Side-chain swaps in an antibody Fv against a GNAT family acetyltransferase

The starting design was an antibody Fv modelled against a GNAT family acetyltransferase from Eubacteriales. It sat across a patch of loops and helices, with the heavy chain making most of the contact. All structures and binding outcomes here were computed, not measured.

Target sequence: MLFLTEANEKYIDELERFKNEVLICDRDNKDQFAGCMGLRDCSNVKEWIDICNLRKSAETCEQAGTPVPSTTYFAIRESDNKLVGVIDLRHHIDHPILGTWGGHCGYSVRPSERGKGYAKEMLGLNIQNAKRMGIQKLLVVCS

Starting design: VH: EVTLKESGPALVKPTQTLTLTCTFSGFSLSLSVLGTGWIRQPPGKALEWLANIYGNDKKYYNPSLKNRLTISKDTSKNQVVLTMTNMDPVDTATYYCARGWDYGSLVWGQGTMVTVSS VL: DIQMTQSPSSLSASVGDRVTITCLASEDISNDLAWYQQKPGKAPKLLIYAARFLLSGVPSRFSGSGSGTDYTLTISSLQPEDFATYYCQQSYSDAYTFGGGTKVEIK

Predicted complex (target, then binder):
Amino acid sequence: MLFLTEANEKYIDELERFKNEVLICDRDNKDQFAGCMGLRDCSNVKEWIDICNLRKSAETCEQAGTPVPSTTYFAIRESDNKLVGVIDLRHHIDHPILGTWGGHCGYSVRPSERGKGYAKEMLGLNIQNAKRMGIQKLLVVCS
Amino acid sequence: EVTLKESGPALVKPTQTLTLTCTFSGFSLSLSVLGTGWIRQPPGKALEWLANIYGNDKKYYNPSLKNRLTISKDTSKNQVVLTMTNMDPVDTATYYCARGWDYGSLVWGQGTMVTVSS
Amino acid sequence: DIQMTQSPSSLSASVGDRVTITCLASEDISNDLAWYQQKPGKAPKLLIYAARFLLSGVPSRFSGSGSGTDYTLTISSLQPEDFATYYCQQSYSDAYTFGGGTKVEIK
Repeated sequence: MLFLTEANEKYIDELERFKNEVLICDRDNKDQFAGCMGLRDCSNVKEWIDICNLRKSAETCEQAGTPVPSTTYFAIRESDNKLVGVIDLRHHIDHPILGTWGGHCGYSVRPSERGKGYAKEMLGLNIQNAKRMGIQKLLVVCS
Repeated sequence: EVTLKESGPALVKPTQTLTLTCTFSGFSLSLSVLGTGWIRQPPGKALEWLANIYGNDKKYYNPSLKNRLTISKDTSKNQVVLTMTNMDPVDTATYYCARGWDYGSLVWGQGTMVTVSS
Repeated sequence: DIQMTQSPSSLSASVGDRVTITCLASEDISNDLAWYQQKPGKAPKLLIYAARFLLSGVPSRFSGSGSGTDYTLTISSLQPEDFATYYCQQSYSDAYTFGGGTKVEIK
């Protein structure tokens, strides 16, 4: 059973292991680091966590490299507190033709933890987070 | 508010080395996970990408210019520096620094015109 | 290196016309494409990111579409302030290659 927690320093060692697994195992995957904007090329994962926290607010999200606020979540396994994935949630998308507010997400599952149904569980949890934020529609970008 | 400002010489003689500096305000370069780069535009011509540098110090160069370009960063000064060797009059252009944004889009400085002539 | 072919290189249109600009990538760029507007003497201004998402504050007459290798910028009803040169840019690779530009002139 997983829970989503916003990016934080409690899981910094696990995030570093996650990043290293993705770099090695997904070397030829053009969708590597989906949901993890900037993680590949950051100088260290603590800095990337700080950026994730700046992305959450309309006041600071441009400073962090995005025109729209977004929240980055770590997917944590309850039984052993292992970080098994990362999933984000962009708070809204302005769509001039549809006139509809919506969000989207991208996600990555830790290579050593794939094939266990975690992608589906992470998406389900993120849909609940989107509902709590009042997001009407969620567009998914998969790894 | 995040701003980028290019600085460097307006005039360079052929064969000299050009050094351009991009200074960031409202943003710490130590938080620069999305990359920073340089693009030029000769008068009346298209935009040409030159180089990028990322937070982990990875560097990427335009292959046609690779032997002439060096990009570096100084996080203590909040600056990114481009050096281009063996300048020629065809290198006359407006030079822009740019910071990566969401999905690889760019936020631009105002540009600095560099003229290469005797 | 990913090549971006932009067409047309120039066009002339009347106020109120629908304008379409095409950008063709030499390989699949997975919607990692931006559209910029550039007016004379100014830096390029971002209009659209990720092929289709309009930057806040950009007029709703601008839209982006496409996927894979084929991308389009559309201006649904051209206004006098829209005369400019438009560029596409891919960021799928670590090189930020640009299209050759499309100059839009208002008649």

Numbering runs sequentially along each chain, not by an antibody scheme. In CDR-H1, heavy Val33 rested against target Gly38, Cys42 and Ile51. In CDR-H2, heavy Tyr54, Gly55 and Asn56 gathered around target Asp41. CDR-H3 followed the target from Glu62 to Pro67, and heavy Asp102 formed a salt bridge with target Arg90. Light Tyr49 and CDR-L2 covered target Pro67, Ile93 and Pro96, while light Asp94 paired with target Arg40. Each round was compared with the baseline, meaning the best design up to that point.

Round 1 swapped heavy arginine 99 to tryptophan, and the variant was predicted to bind worse. This CDR-H3 arginine had donated a hydrogen bond to the backbone of target Gln63, which a rigid indole may be unable to reach. The variant could not be placed reliably on the target, so that explanation is an inference from the old contact.

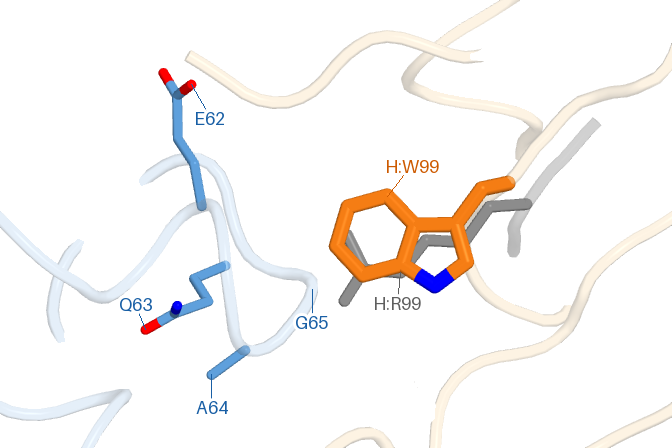
Heavy arginine 99 (gray) to tryptophan (orange), overlaid on the earlier pose, with target Glu62 through Gly65 in blue. Only one of the repeated predictions is pictured each time, with dashes for its possible hydrogen bonds; the discussion ignores those that don't recur across predictions.

Round 2 combined heavy tryptophan 101 to histidine with light tyrosine 49 to methionine. Predicted affinity was lower. The tryptophan had lain against target Glu62, Gly65 and Pro67, and the framework tyrosine had touched the same proline. Broad aromatic faces suit proline rings, so either swap could have cost packing, but no dependable pose emerged.

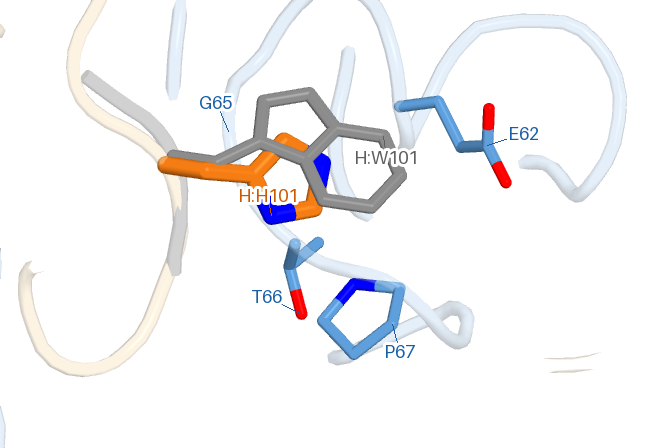
Heavy tryptophan 101 to histidine, beside target Glu62, Gly65, Thr66 and Pro67.

In round 3, heavy leucine 31 to lysine and light aspartate 32 to tyrosine together lowered predicted affinity. The CDR-H1 leucine had only grazed target Glu47, Asp50, Ile51 and Leu54, and the CDR-L1 aspartate had no consistent partner. A charge might sit poorly near those aliphatic target residues, but the new arrangement was uncertain, and the old contacts explained little.

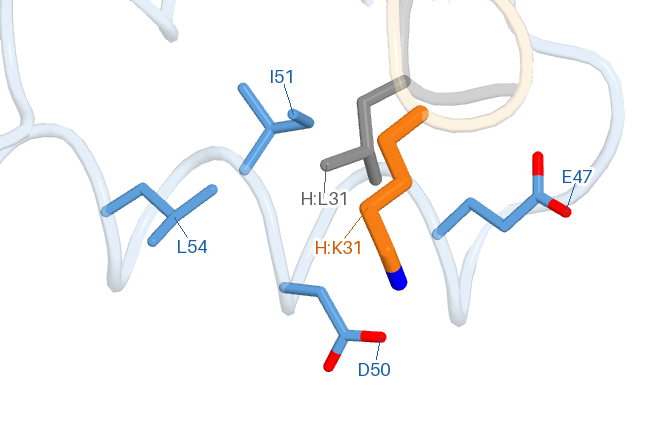
Heavy leucine 31 to lysine, near target Glu47, Asp50, Ile51 and Leu54.

Round 4 changed heavy tyrosine 54 to histidine and light arginine 52 to serine. This pair was predicted to bind better and became the baseline. The histidine kept the tyrosine's packing against target Asp41 and added a hydrogen bond to it. In CDR-L2, the serine brushed target Pro96, where the arginine had made no lasting contact.

The Fv also shifted. Heavy Phe27 reached target Leu54, and heavy Ser32 hydrogen bonded to target Ser43 and Glu47. Meanwhile heavy Trp101 left target Glu62 and Pro67, and heavy Asp102 lost its backbone bond to target Gly65. The gain could have come from either swap, directly or through this movement.

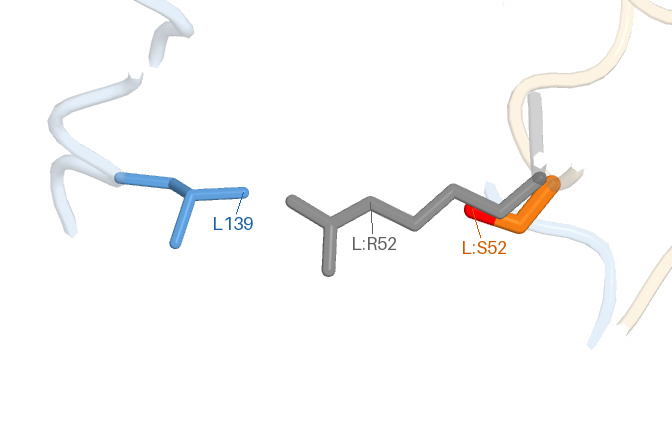
Light arginine 52 to serine, shown with target Leu139.

Round 5 tried heavy tryptophan 101 to glycine with light phenylalanine 53 to asparagine, and predicted affinity was far lower. In the baseline, the tryptophan leaned on target Gly38 and the phenylalanine on target Ile93. The variant had no well-defined position, plausibly because both swaps removed a large nonpolar surface.

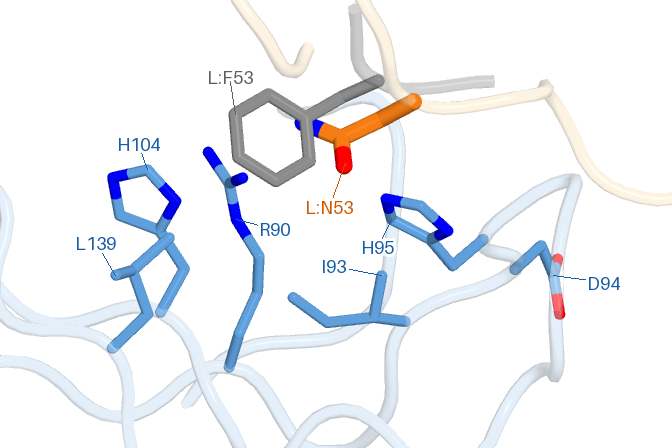
Light phenylalanine 53 to asparagine, overlaid on the earlier pose, among target Arg90, Ile93, His95, His104 and Leu139.

With heavy asparagine 56 to valine and heavy tyrosine 103 to asparagine, the round 6 design was predicted to bind much worse. Heavy Asn56 had packed against target Asp41 and held it through backbone and side-chain hydrogen bonds. Heavy Tyr103 had covered target Met37, Thr66 and Pro67. The new contacts could not be established, but valine has no polar side-chain group, and asparagine offers much less surface than a ring.

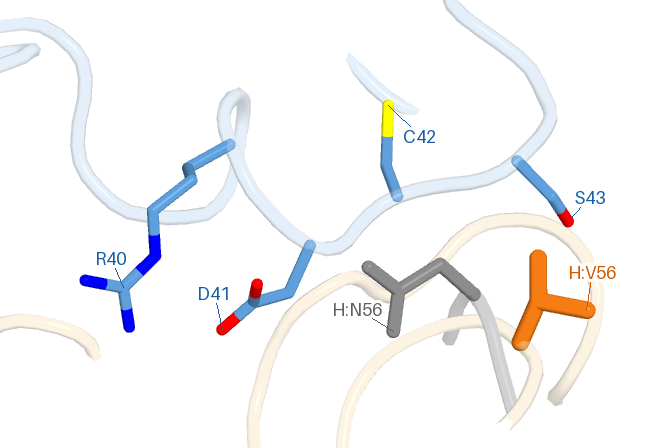
Heavy asparagine 56 to valine, overlaid on the earlier pose, beside target Arg40 through Ser43.

Round 7 made one swap, heavy asparagine 56 to serine. Predicted affinity fell sharply, and the Fv found no convincing placement. Serine can hydrogen bond, but it is shorter and lacks the amide. The fit to target Asp41 therefore seemed to depend on asparagine's reach and shape as well as its polarity.

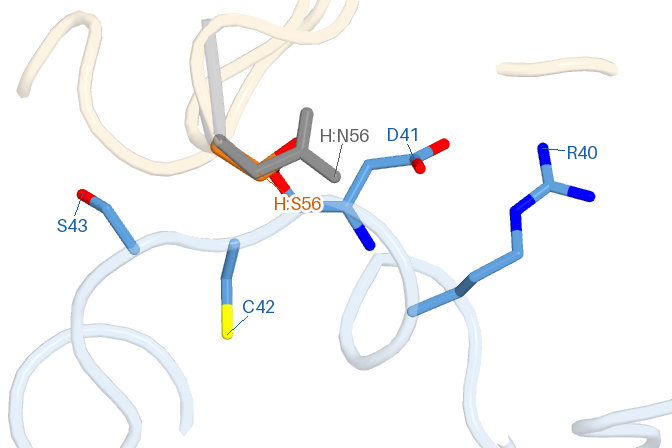
Heavy asparagine 56 to serine, with target Arg40, Asp41, Cys42 and Ser43.

Heavy tyrosine 103 to aspartate, alone in round 8, was predicted to bind far worse. A small charged group replaced the ring that had covered target Met37, Thr66 and Pro67. No trustworthy pose resulted, but lost packing and the cost of stripping water from a carboxylate were both reasonable explanations.

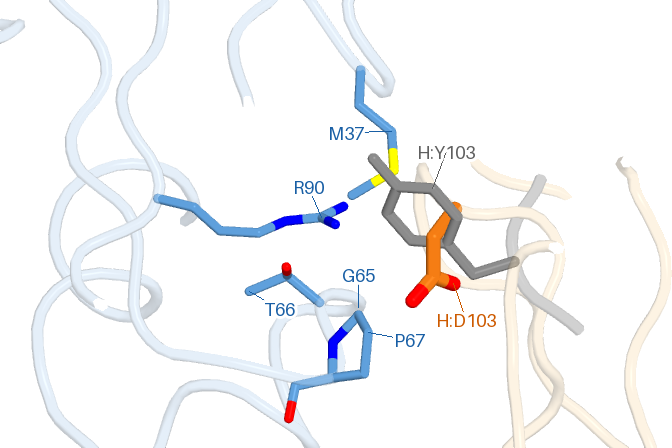
Heavy tyrosine 103 to aspartate, overlaid on the earlier pose, near target Met37, Thr66, Pro67 and Arg90.

Round 9 paired heavy histidine 54 to arginine with heavy tryptophan 101 to valine, giving much lower predicted affinity. The histidine had bonded to target Asp41, and the tryptophan had touched target Gly38. Arginine beside an aspartate looks attractive on paper, but the model was too uncertain to show a salt bridge, and losing the tryptophan could have masked any benefit.

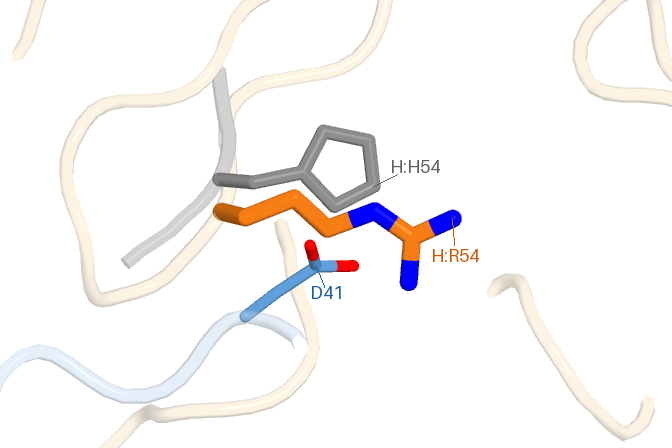
Heavy histidine 54 to arginine, next to target Asp41.

In round 10 the swap was light leucine 54 to lysine, which was predicted to bind worse. The CDR-L2 leucine had rested on target Pro96. The lysine lay against target Asp94 instead, without forming a salt bridge, and heavy Phe27 lost its contact with target Leu54. Merely bringing opposite charges near each other apparently did not repay the lost nonpolar packing.

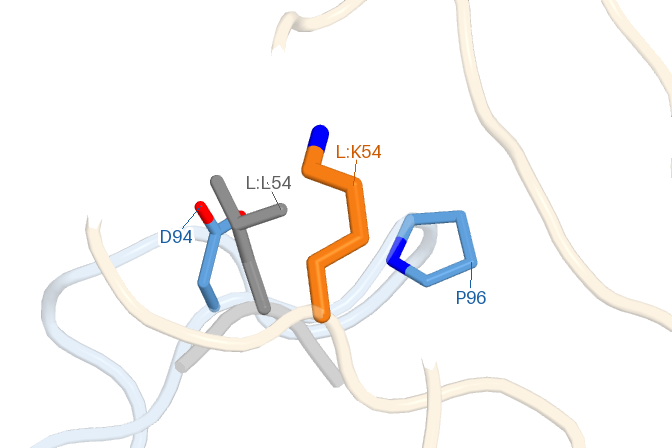
Light leucine 54 to lysine, with target Asp94 and Pro96.

Round 11 took heavy leucine 34 to phenylalanine and heavy leucine 106 to tryptophan. Predicted affinity dropped a long way. Heavy Leu34 had skimmed target Gln63 and Ala64, while heavy Leu106 sat against target Gly65 and Thr66. Larger rings may have crowded this stretch or disturbed the antibody's own loops, though there was no reliable structure to check.

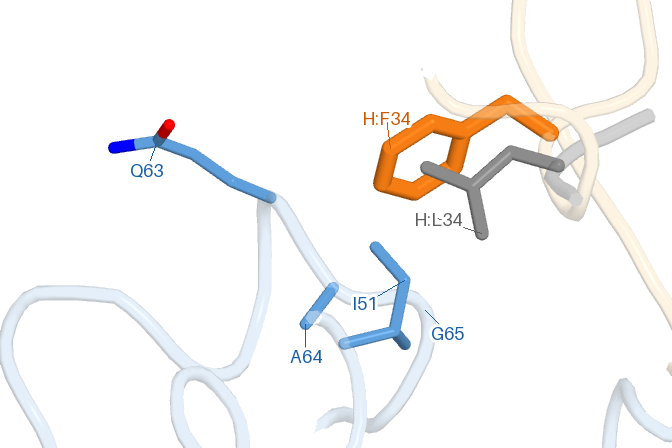
Heavy leucine 34 to phenylalanine, near target Ile51, Gln63, Ala64 and Gly65.

Round 12 returned heavy histidine 54 to tyrosine and changed heavy glycine 55 to leucine. Predicted affinity was higher, and both were carried forward. The tyrosine packed against target Asp41 without the histidine's hydrogen bond. The leucine kept the glycine's backbone bond to target Ser43 but lost the one to target Asp41.

The pose moved again, bringing heavy Leu31 onto target Ile51 and Leu54, and heavy Phe27 onto target Gln63. Heavy Ser32 gave up its bonds to target Ser43 and Glu47, and heavy Val33 left target Trp48. Better nonpolar packing on the helix may have outweighed the lost hydrogen bonds, although neither swap could be credited separately.

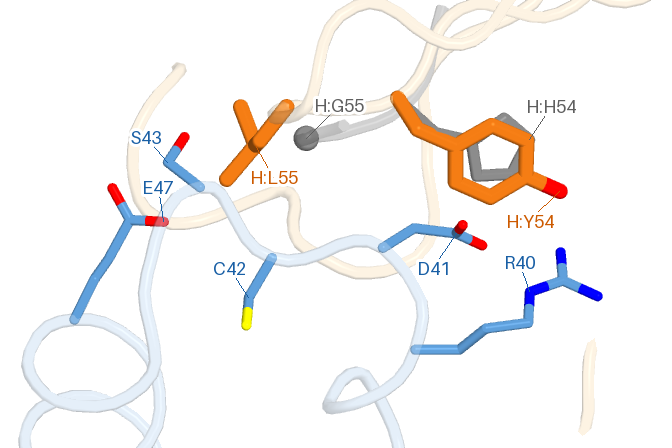
Heavy glycine 55 to leucine and histidine 54 to tyrosine, with target Arg40 through Ser43 and Glu47.

For round 13, heavy tyrosine 54 to histidine came with light leucine 55 to isoleucine, and the design was predicted to bind far worse. The tyrosine had contacted target Asp41 and the leucine target Pro67, while their replacements could not be located with confidence. Histidine had been acceptable in round 4, so either it suited its new leucine neighbour poorly or isoleucine's branching spoiled the fit at the proline.

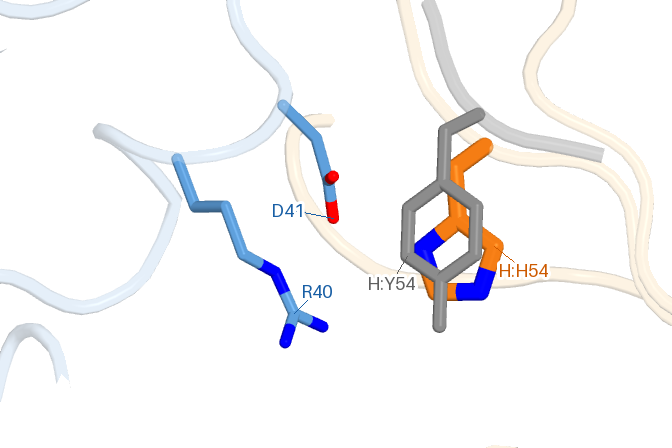
Heavy tyrosine 54 to histidine, beside target Arg40 and Asp41.

Round 14 swapped heavy arginine 99 to asparagine and light serine 52 to tryptophan. Much lower predicted affinity followed, with no settled binding mode. The arginine had bonded to the backbone of target Glu62 and Gln63, probably beyond asparagine's reach. The serine had lightly touched target His95 and Pro96, where an indole might have been too bulky.

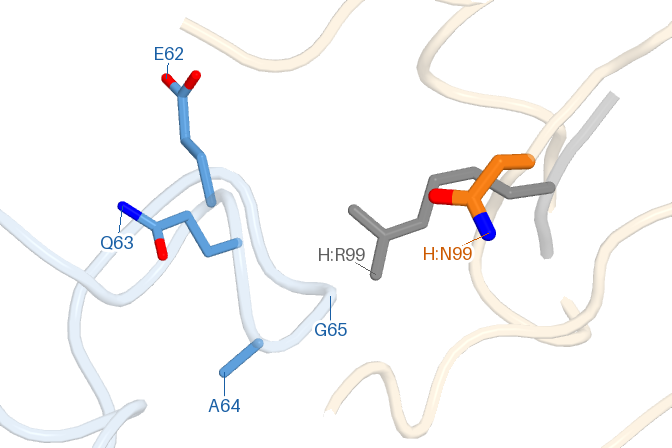
Heavy arginine 99 to asparagine, overlaid on the earlier pose, along target Glu62 through Gly65.

The round 15 variant, heavy leucine 31 to valine plus heavy tyrosine 103 to arginine, was predicted to bind much worse. By now the leucine nestled against target Ile51, Leu54 and Gln63, and the tyrosine both packed against and hydrogen bonded to target His104. The new geometry was unresolved. Valine may have fallen short of the helix, or arginine may have been a poor substitute for the neutral ring.

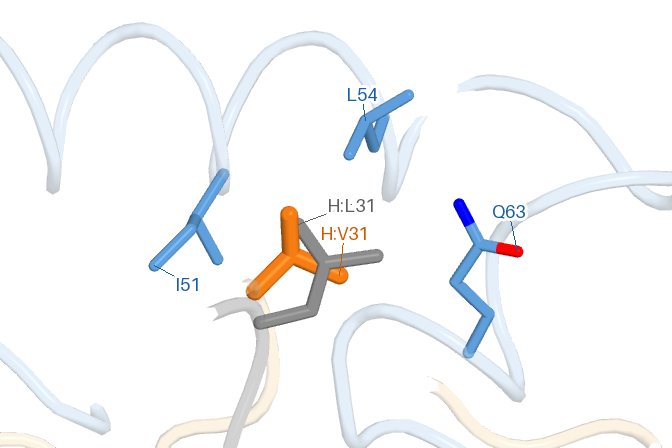
Heavy leucine 31 to valine, with target Ile51, Leu54 and Gln63.

Round 16 changed only light aspartate 32 to tyrosine. It was predicted to bind better and became the baseline. Where the aspartate had no regular partner, the tyrosine lay against target Lys30, whose long hydrocarbon stem can suit an aromatic face. That seemed to outweigh heavy Asp102 losing its hydrogen bond and packing with target Thr66. The result also cast suspicion on the lysine swap in round 3, although the baseline had changed since then.

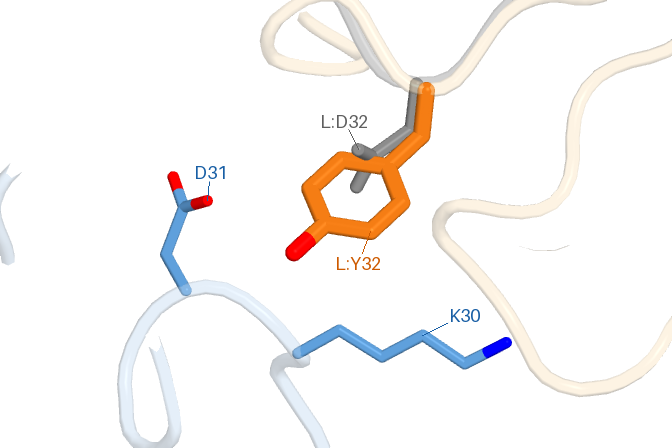
Light aspartate 32 to tyrosine, beside target Lys30 and Asp31.

Round 17 applied heavy arginine 99 to tryptophan to this baseline, and predicted affinity was lower. The indole packed against target Gln63 and Gly65, but the arginine's hydrogen bond to the backbone of target Glu62 was gone. Together with rounds 1 and 14, this suggested that a long, flexible hydrogen-bond donor was worth more here than added packing.

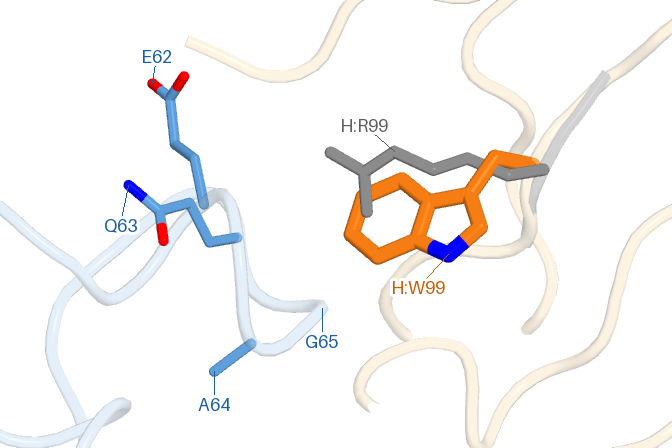
Heavy arginine 99 to tryptophan, with target Glu62, Gln63, Ala64 and Gly65.

The best design overall came from round 16 and was predicted to bind far better than the start, with a confidently modelled interface. Its net changes were heavy glycine 55 to leucine, light aspartate 32 to tyrosine and light arginine 52 to serine.

Final design: VH: EVTLKESGPALVKPTQTLTLTCTFSGFSLSLSVLGTGWIRQPPGKALEWLANIYLNDKKYYNPSLKNRLTISKDTSKNQVVLTMTNMDPVDTATYYCARGWDYGSLVWGQGTMVTVSS VL: DIQMTQSPSSLSASVGDRVTITCLASEDISNYLAWYQQKPGKAPKLLIYAASFLLSGVPSRFSGSGSGTDYTLTISSLQPEDFATYYCQQSYSDAYTFGGGTKVEIK

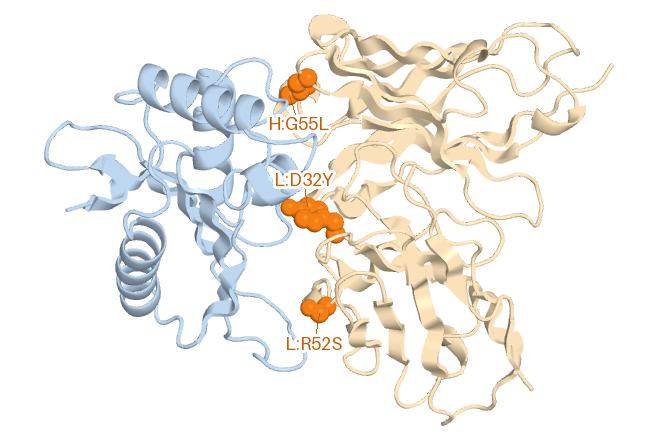
The whole final complex, with the target pale blue, the binder pale orange and side chains that differ from the start as orange spheres.

Against this target, the predictions favored an amide at heavy 56 for target Asp41, arginine at heavy 99 for the backbone around target Glu62, and tyrosine at heavy 103, which ended against target His104. On the light chain they favored tyrosine at 32 for target Lys30, and leucine over lysine at 54. Each of those preferences had support from a single swap.

Paired swaps gave softer support for tryptophan at heavy 101, tyrosine at light 49 and leucine at light 55 around target Pro67. The same held for leucine at heavy 31 against target Ile51 and Leu54, phenylalanine at light 53 against target Ile93, the heavy Tyr54 and Leu55 pair, and a small serine at light 52. The salt bridges from heavy Asp102 to target Arg90 and from light Asp94 to target Arg40 appeared in both the starting and final models but were never tested.

The predictions argued against shrinking the aromatics of CDR-H3, shortening the side chains that donate hydrogen bonds at heavy 56 and 99, putting charges onto nonpolar contacts, and enlarging heavy 34 and 106 together.